Designing an antibody Fv against an Enterobacterales penicillin-binding protein

This site on an Enterobacterales penicillin-binding protein poses a mixed chemical problem. An exposed strand offers backbone hydrogen bonds beside greasy side chains, a helix runs next to it, and charges dot both. An antibody must cover the nonpolar surface without stranding polar groups. All structures and binding outcomes here are computed, and none has been tested by experiment.

Target sequence: MDIKISIADTCFEHLSATEYDAYVAELGARVKEVYPESSLLIVHDGDETTFTAEGFHDNEEVRIVLHELQQDVLQHGHWRS

Starting Fv: VH: QVQLVQSGAEVKKPGSSVKVSCKASGGTSKANGISWVRQAPGQGLEWMGWIIPMDGKANYAQKFQGRVIITADESSNTAYMELNSLKSEDTAVYYCAKLDDDLLILRPSGPDLSFAIWGQGTMVTVSS VL: DIVLTQTPLSLPVSLGDQASISCRSSQSVVLSNGNNALHWYLQKPGQSPKLLIYKASNRYSGVPDRFSGSGSGTDFTLKISRVEAEDLGVYFCSQSYGISSVTFGAGTKLELK

Predicted structure:
Amino acid sequence: MDIKISIADTCFEHLSATEYDAYVAELGARVKEVYPESSLLIVHDGDETTFTAEGFHDNEEVRIVLHELQQDVLQHGHWRS
Amino acid sequence: QVQLVQSGAEVKKPGSSVKVSCKASGGTSKANGISWVRQAPGQGLEWMGWIIPMDGKANYAQKFQGRVIITADESSNTAYMELNSLKSEDTAVYYCAKLDDDLLILRPSGPDLSFAIWGQGTMVTVSS
Amino acid sequence: DIVLTQTPLSLPVSLGDQASISCRSSQSVVLSNGNNALHWYLQKPGQSPKLLIYKASNRYSGVPDRFSGSGSGTDFTLKISRVEAEDLGVYFCSQSYGISSVTFGAGTKLELK
């Protein structure tokens, strides 16, 4: 069960390096809470944020959950405090 | 848990190439990178580069840029290191190594690469 | 490239001694999350290196508590409170600051007097 999250460059243009690190650390922790047996890769690359899921019963459902988690962490995460 | 098993020892002539394999077994984290590290007889350790199999992207130490090619085959859980234009100075034990973690976050300052899992080493001898 | 300078290069000891090994980095290895990207390995004769300490001060699983790491920024120390025969070998520090710039110190040989 493999998950790759590619964070768009524009997502962190307005974040300090410290803020970005806290954001991706929180995102990683949240994903591992939902999918504890997954292998998780988070990179920052490209024009848009993308989600890849392989080896799950329903990979499309996982991508939808990942998108929702990413939005919630970005907008409401504890890293913002 | 995860074991890294490398291909056998090789004897090569100067100017040739060598390709060493590293197969991961006993665990299945594709997110973790595979690094290659060499050690000449009686010498210290030199990091050569790494690849993240899930990403397919290799990064090389500046010293080896242009001479080393690192690849991965996800279907066989095997990484490869090919070193070209061999010289006698390339005589060394070549190790593959990886993190003991199923989470990898790449950030601009770089990951905290601590190599918990090492292959047994592959001796490559370059002699006339 | 970040240069790691280890001292001493050779450390003769008696069993039961305390041992201390220094690693100095040519520049800071502190990541933006506050972690020190500095690690310690032991290589015994004829074996692959083994991870002892990661992120300056964290013992890897199964490493005895007689091993401790300390330091921050550029100056790091590995201590062994009571040297045992199984601790003999070559100790390397390593830094992983930056994606393509992993480097190692030259090593410190811990050997019997």

Numbering is sequential along each chain. At the start, heavy-chain CDR-H3 pairs with the target strand at L40 and I42, CDR-H1 and CDR-H2 cover target L41, and light-chain CDR-L1 meets helical target D21. Each mutant is compared with the parent sequence, the best design up to that point.

Heavy-chain M54Q + I105S is predicted to weaken binding greatly. In the parent sequence, M54 lies across target D2, K4, S39 and L41, and I105 rests against target V24 and I42. The mutant cannot be placed reliably. Both edits make a nonpolar contact polar, a plausible cause, but their effects cannot be separated.

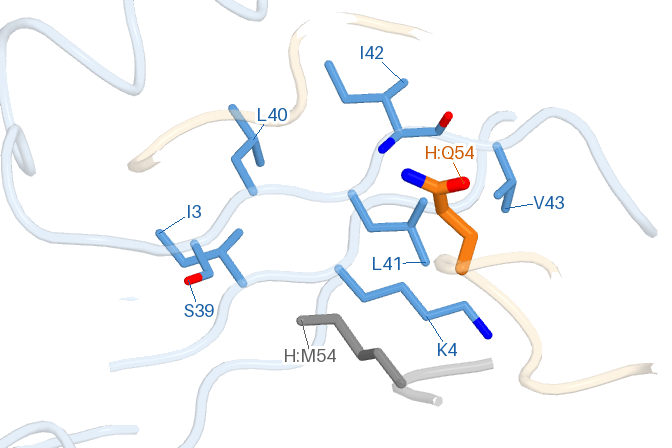
Heavy-chain M54Q overlaid on the parent pose near target K4, S39 and L41, with the old side chain gray, the new one orange and target residues blue. Dashes in these pictures mark polar contacts in a single prediction; the text goes by what most predictions agree on, which may be fewer bonds.

With heavy-chain D102G, predicted binding is essentially unchanged, and the parent sequence stays. Glycine gives up the salt bridge to target K32 but keeps the backbone hydrogen bond to target L40. The bridge seems dispensable, although a new one between heavy-chain K30 and target E54 may compensate.

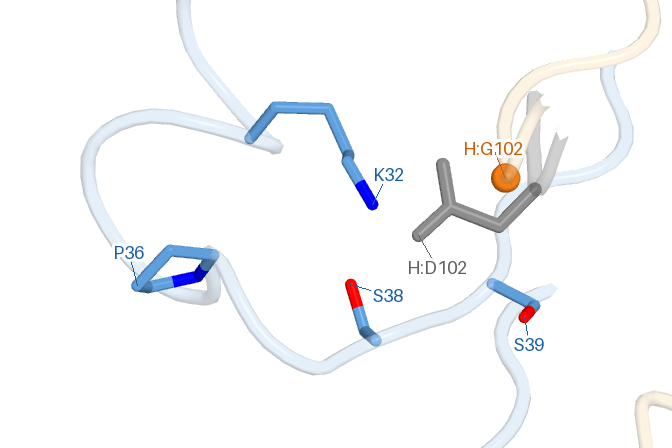
Heavy-chain D102G beside target K32, P36, S38 and S39.

Light-chain N33T also leaves computed binding about level and is not kept. Threonine, like asparagine, touches target D21 and hydrogen-bonds to it through the backbone, an interaction either residue can supply.

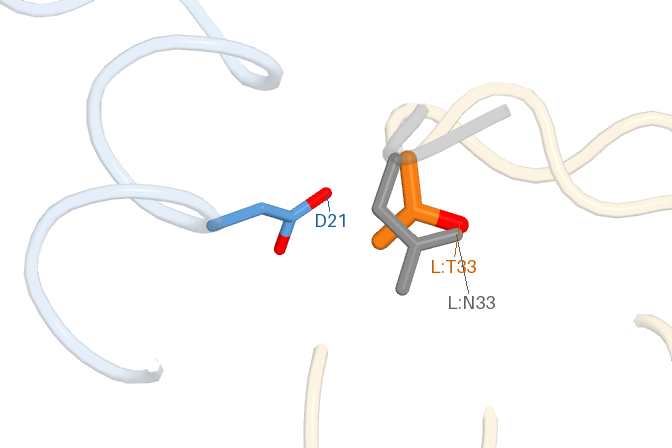
Light-chain N33T beside target D21.

Heavy-chain S29N + L106P comes out behind in the prediction. S29 only grazes target S39, whereas L106 pairs with the backbone of target I42 and contacts target V43. No dependable pose emerges. Proline lacks an amide hydrogen and could disrupt strand pairing, though neither edit is tested alone.

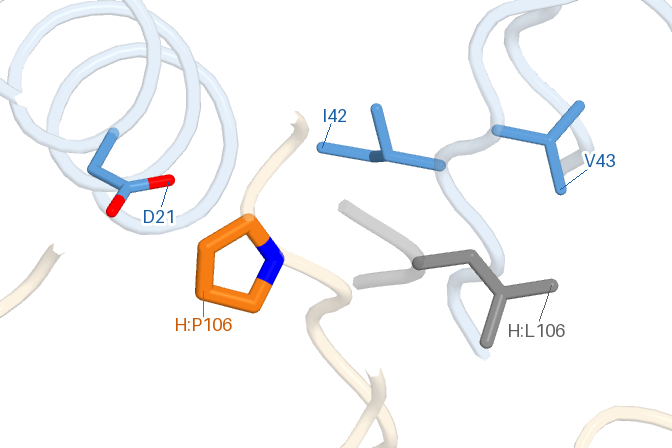
Heavy-chain L106P overlaid on the parent pose near target D21, I42 and V43.

For heavy-chain D55P + L106G, the predicted effect is strongly negative, and the binding arrangement is uncertain. Proline cannot make the salt bridge from D55 to target K4. Glycine removes the side chain that meets target V43 and probably loosens the paired strand. Either edit could be responsible.

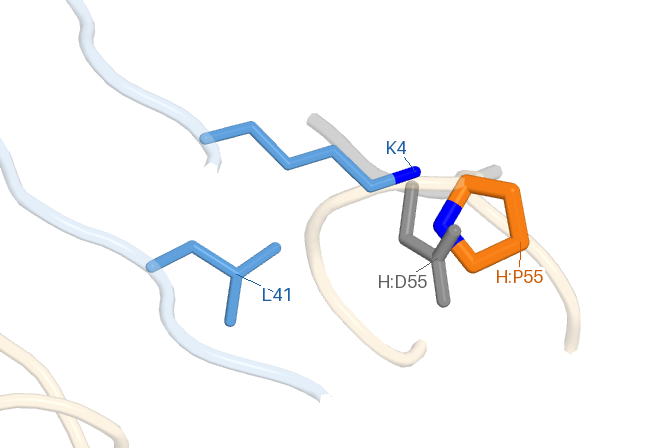
Heavy-chain D55P overlaid on the parent pose near target K4 and L41.

Heavy-chain D101N makes no appreciable difference to predicted binding and is set aside. Neither residue holds a lasting contact with the target, so this CDR-H3 charge appears unimportant. Heavy-chain R107 gains close contact with target D21, without evident benefit.

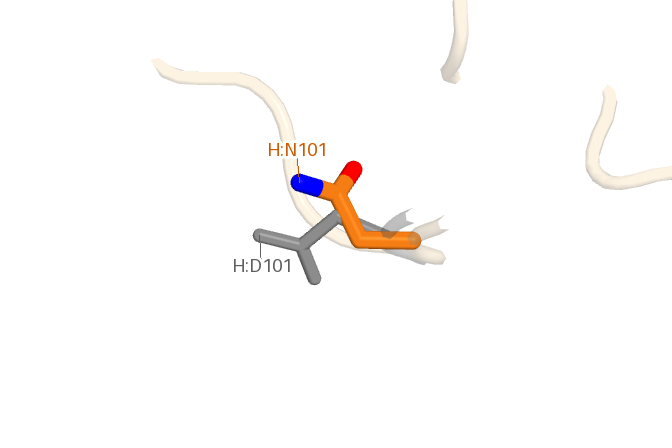
Heavy-chain D101N, with no target residue close enough to draw.

Computed binding goes down with heavy-chain D102F. Aspartate engages target K32 and the backbone of target L40, while the phenylalanine mutant has no trustworthy pose. Since glycine is tolerated here, the ring's bulk or greasiness is a likelier problem than the missing charge.

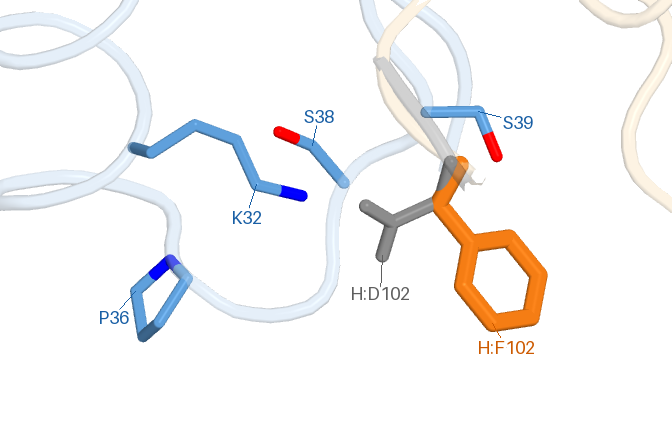
Heavy-chain D102F beside target K32, P36, S38 and S39.

Heavy-chain L104F is predicted to strengthen binding greatly and becomes the parent sequence. Phenylalanine retains leucine's backbone hydrogen bonds to target L40 and I42 and its contact with target L41. Further along the loop, heavy-chain P108 gains contact with target Y20. The broader ring may cover L41 better and help seat the loop against the helix.

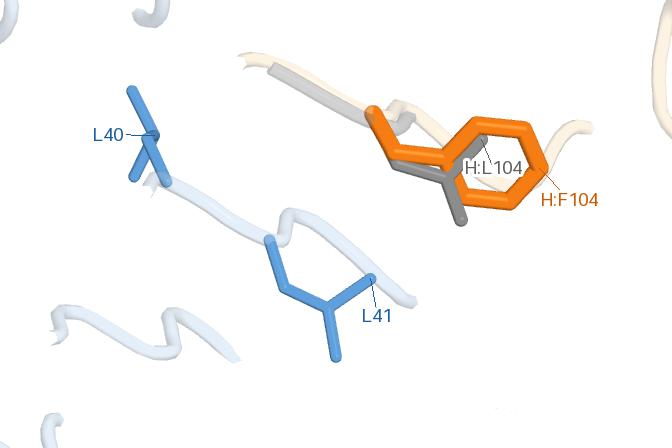
Heavy-chain L104F beside target L40 and L41.

Heavy-chain F104L + light-chain S32L falls far behind in the prediction. The restored heavy-chain leucine keeps the strand contacts, but heavy-chain P108 loses target F12. Light-chain L32 still touches target A17 but cannot make serine's hydrogen bond to target D21. Undoing the previous gain could explain the drop, so the cost of S32L remains unknown.

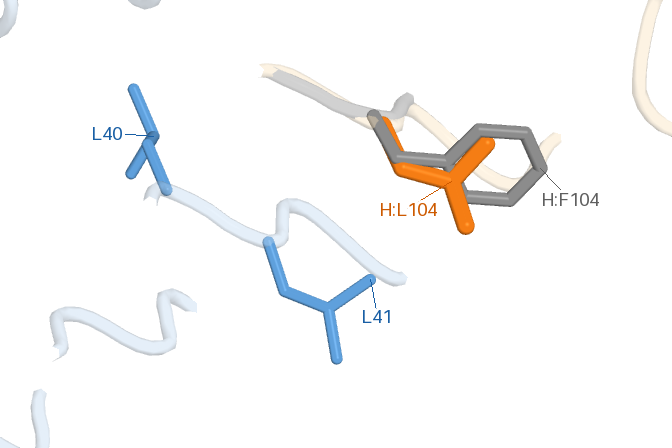
Heavy-chain F104L beside target L40 and L41.

With heavy-chain A31G + P108R, predicted binding is sharply reduced. A31 nestles against target S39, L40 and L41, while glycine merely brushes L41. R108 keeps proline's contacts with target F12 and Y20, reaches target A17, and adds hydrogen bonds to target D21 and the backbone of target F12 and L15. Heavy-chain K30 also gains a salt bridge to target D2. However, heavy-chain S29 and M54 lose target S39, and light-chain N33 loses its bond to target D21. The new polar contacts apparently cannot offset losing the methyl group, proline's rigidity, or both.

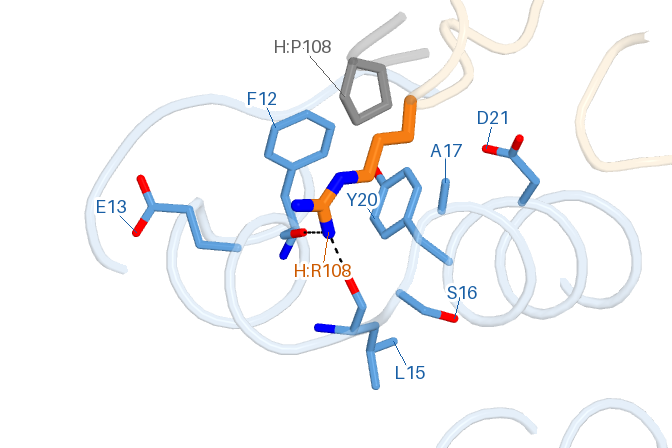
Heavy-chain P108R beside target F12, L15, A17, Y20 and D21.

The predicted effect of heavy-chain M54N + L106M is strongly negative, with no reliable pose. Asparagine is shorter and more polar than the methionine covering target L41, and M106 replaces a branched side chain at target V43 with a flexible one. Both positions have been changed only in paired edits, so blame cannot be assigned.

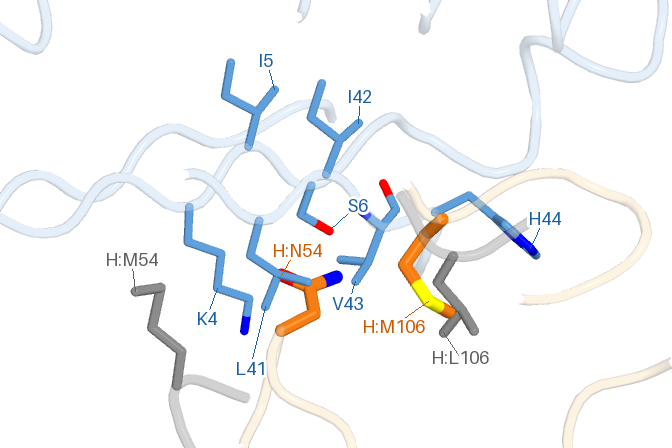
Heavy-chain M54N + L106M overlaid on the parent pose near target K4, L41, I42 and V43.

Heavy-chain R107N comes out ahead in the prediction and is carried forward. Arginine forms a salt bridge with target D21 in the starting design, but in the current parent sequence it only leans against that residue. Asparagine keeps the contact and adds a hydrogen bond, suggesting that a short donor suits this spacing better than a long cation.

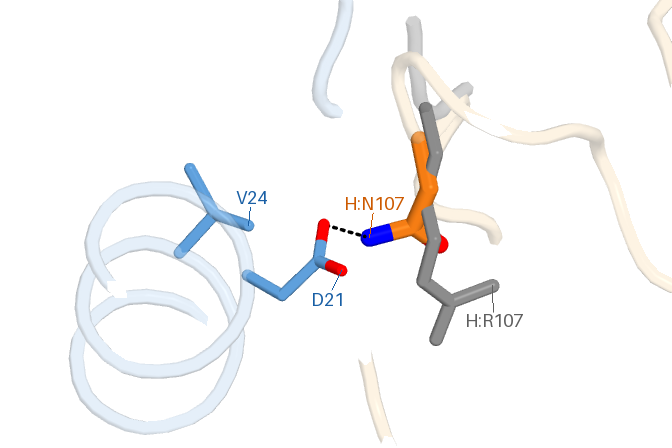
Heavy-chain R107N beside target D21 and V24.

Light-chain N35T is predicted to weaken binding substantially. Neither residue touches the target consistently, so the contacts do not explain the result. An effect on the shape of CDR-L1 is possible.

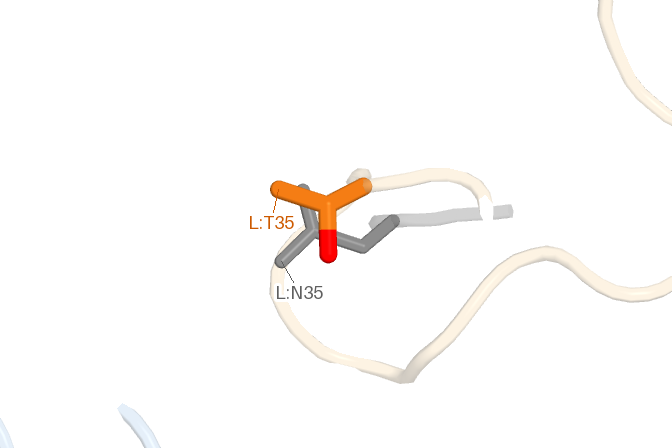
Light-chain N35T, with no target residue close enough to draw.

With heavy-chain K30I, computed binding goes down steeply and the pose becomes uncertain. Lysine by now only skims target D2 and S39, which hardly accounts for the loss. A branched, nonpolar residue may suit this acidic edge poorly or distort CDR-H1.

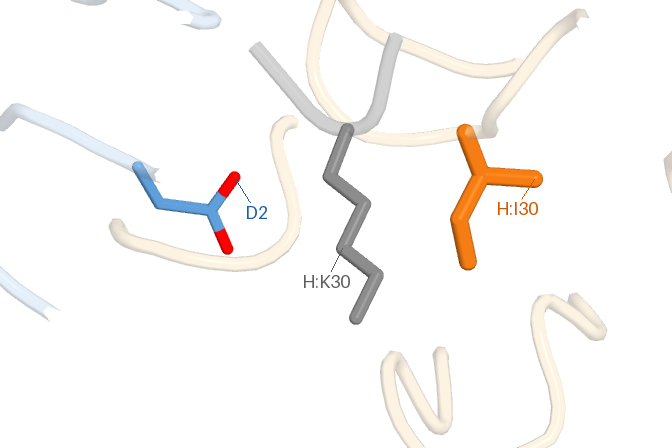
Heavy-chain K30I overlaid on the parent pose near target D2.

For heavy-chain N107K, predicted binding is greatly reduced. Asparagine's hydrogen bond to target D21 disappears, and lysine scarcely meets that carboxylate despite its opposite charge. Light-chain N33 also loses its hold on target D21, while heavy-chain M54 gains target I3. As with arginine, a long side chain seems to fit badly here.

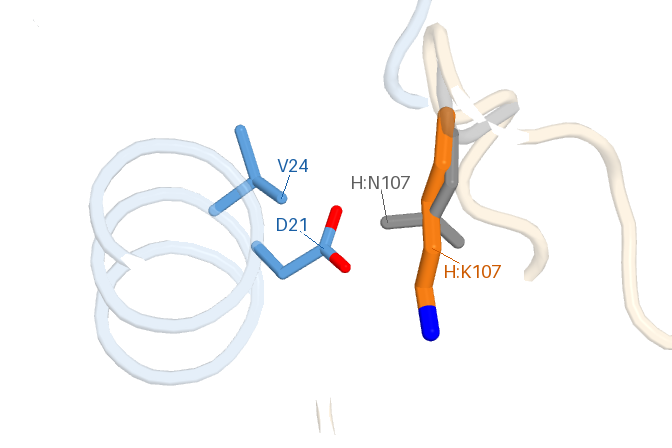
Heavy-chain N107K beside target D21 and V24.

Heavy-chain I105L lands far behind in the prediction. Leucine still contacts target V24 and I42, but light-chain N33 again loses its hydrogen bond and contact with target D21. Moving the side-chain branch may shift how the Fv sits against the helix, so matching hydrophobicity appears insufficient.

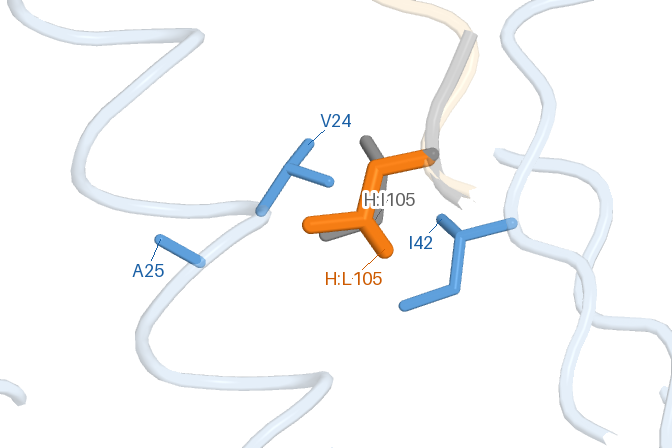
Heavy-chain I105L beside target V24, A25 and I42.

Predicted binding is improved by heavy-chain L103V + N107S, which becomes the parent sequence. Valine keeps leucine's contact with target L40 and adds target K32. Serine preserves the hydrogen bond to target D21 and touches target Y20. Heavy-chain S109 now also bonds to target D21, although light-chain N33 sits less snugly against it. Smaller side chains may let the loop settle closer, but the credit belongs to the pair.

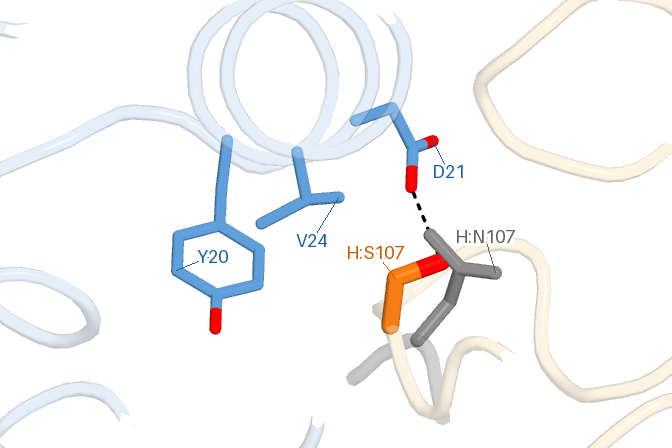
Heavy-chain N107S beside target Y20, D21 and V24.

Heavy-chain I52V leaves predicted binding about the same and is not adopted. Valine still meets target L41, and heavy-chain M54 picks up target I3. A slightly smaller nonpolar residue seems sufficient here.

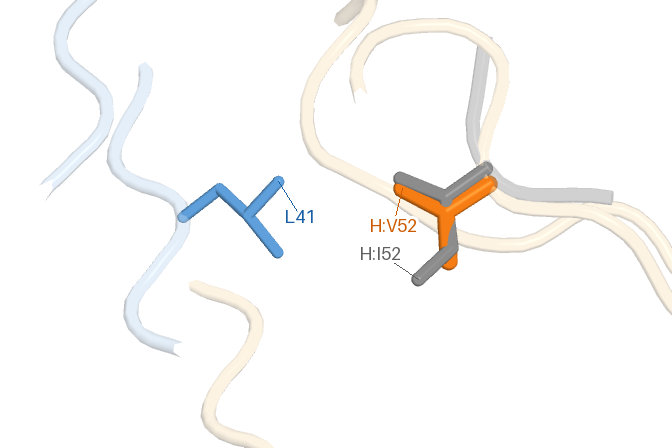
Heavy-chain I52V beside target L41.

The best design overall carries heavy-chain L103V + L104F + R107S. Its modelled interface is confident, and it comes out far ahead of the starting Fv in predicted binding.

Final Fv: VH: QVQLVQSGAEVKKPGSSVKVSCKASGGTSKANGISWVRQAPGQGLEWMGWIIPMDGKANYAQKFQGRVIITADESSNTAYMELNSLKSEDTAVYYCAKLDDDVFILSPSGPDLSFAIWGQGTMVTVSS VL: DIVLTQTPLSLPVSLGDQASISCRSSQSVVLSNGNNALHWYLQKPGQSPKLLIYKASNRYSGVPDRFSGSGSGTDFTLKISRVEAEDLGVYFCSQSYGISSVTFGAGTKLELK

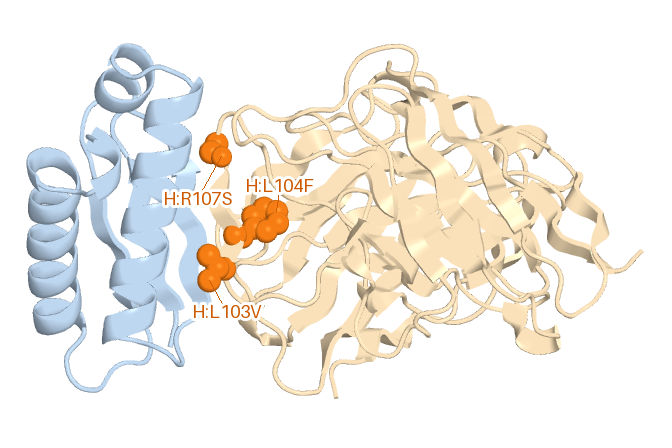
The final complex, with the target pale blue, the binder pale orange and side chains that differ from the start shown as orange spheres.

The predictions favor a CDR-H3 that pairs with the backbone of target L40 and I42 through heavy-chain positions 102, 104 and 106 and surrounds that strand with well-fitted nonpolar side chains. The clearest preferences are heavy-chain F104 against target L41 and heavy-chain I105 against target V24 and I42. Heavy-chain A31, V103, M54, L106 and P108 supply further cover, the proline reaching target F12, A17 and Y20, though the evidence for each comes only from paired edits. Heavy-chain position 52 accepts isoleucine or valine.

At target D21, the predictions favor short, neutral hydrogen-bond donors: serine or asparagine at heavy-chain 107, accompanied in the final design by heavy-chain S109 and light-chain S32. Salt bridges from heavy-chain D55, K57 and D102 to target K4, D45 and K32, respectively, line the rim, though the one from D102 appears optional. The predictions disfavor long cations at heavy-chain 107, phenylalanine at heavy-chain 102 and leucine at heavy-chain 105, and they suggest caution with proline or glycine at heavy-chain 106. They also favor keeping heavy-chain K30 and light-chain N35, which make little or no target contact yet prove sensitive to the edits tried.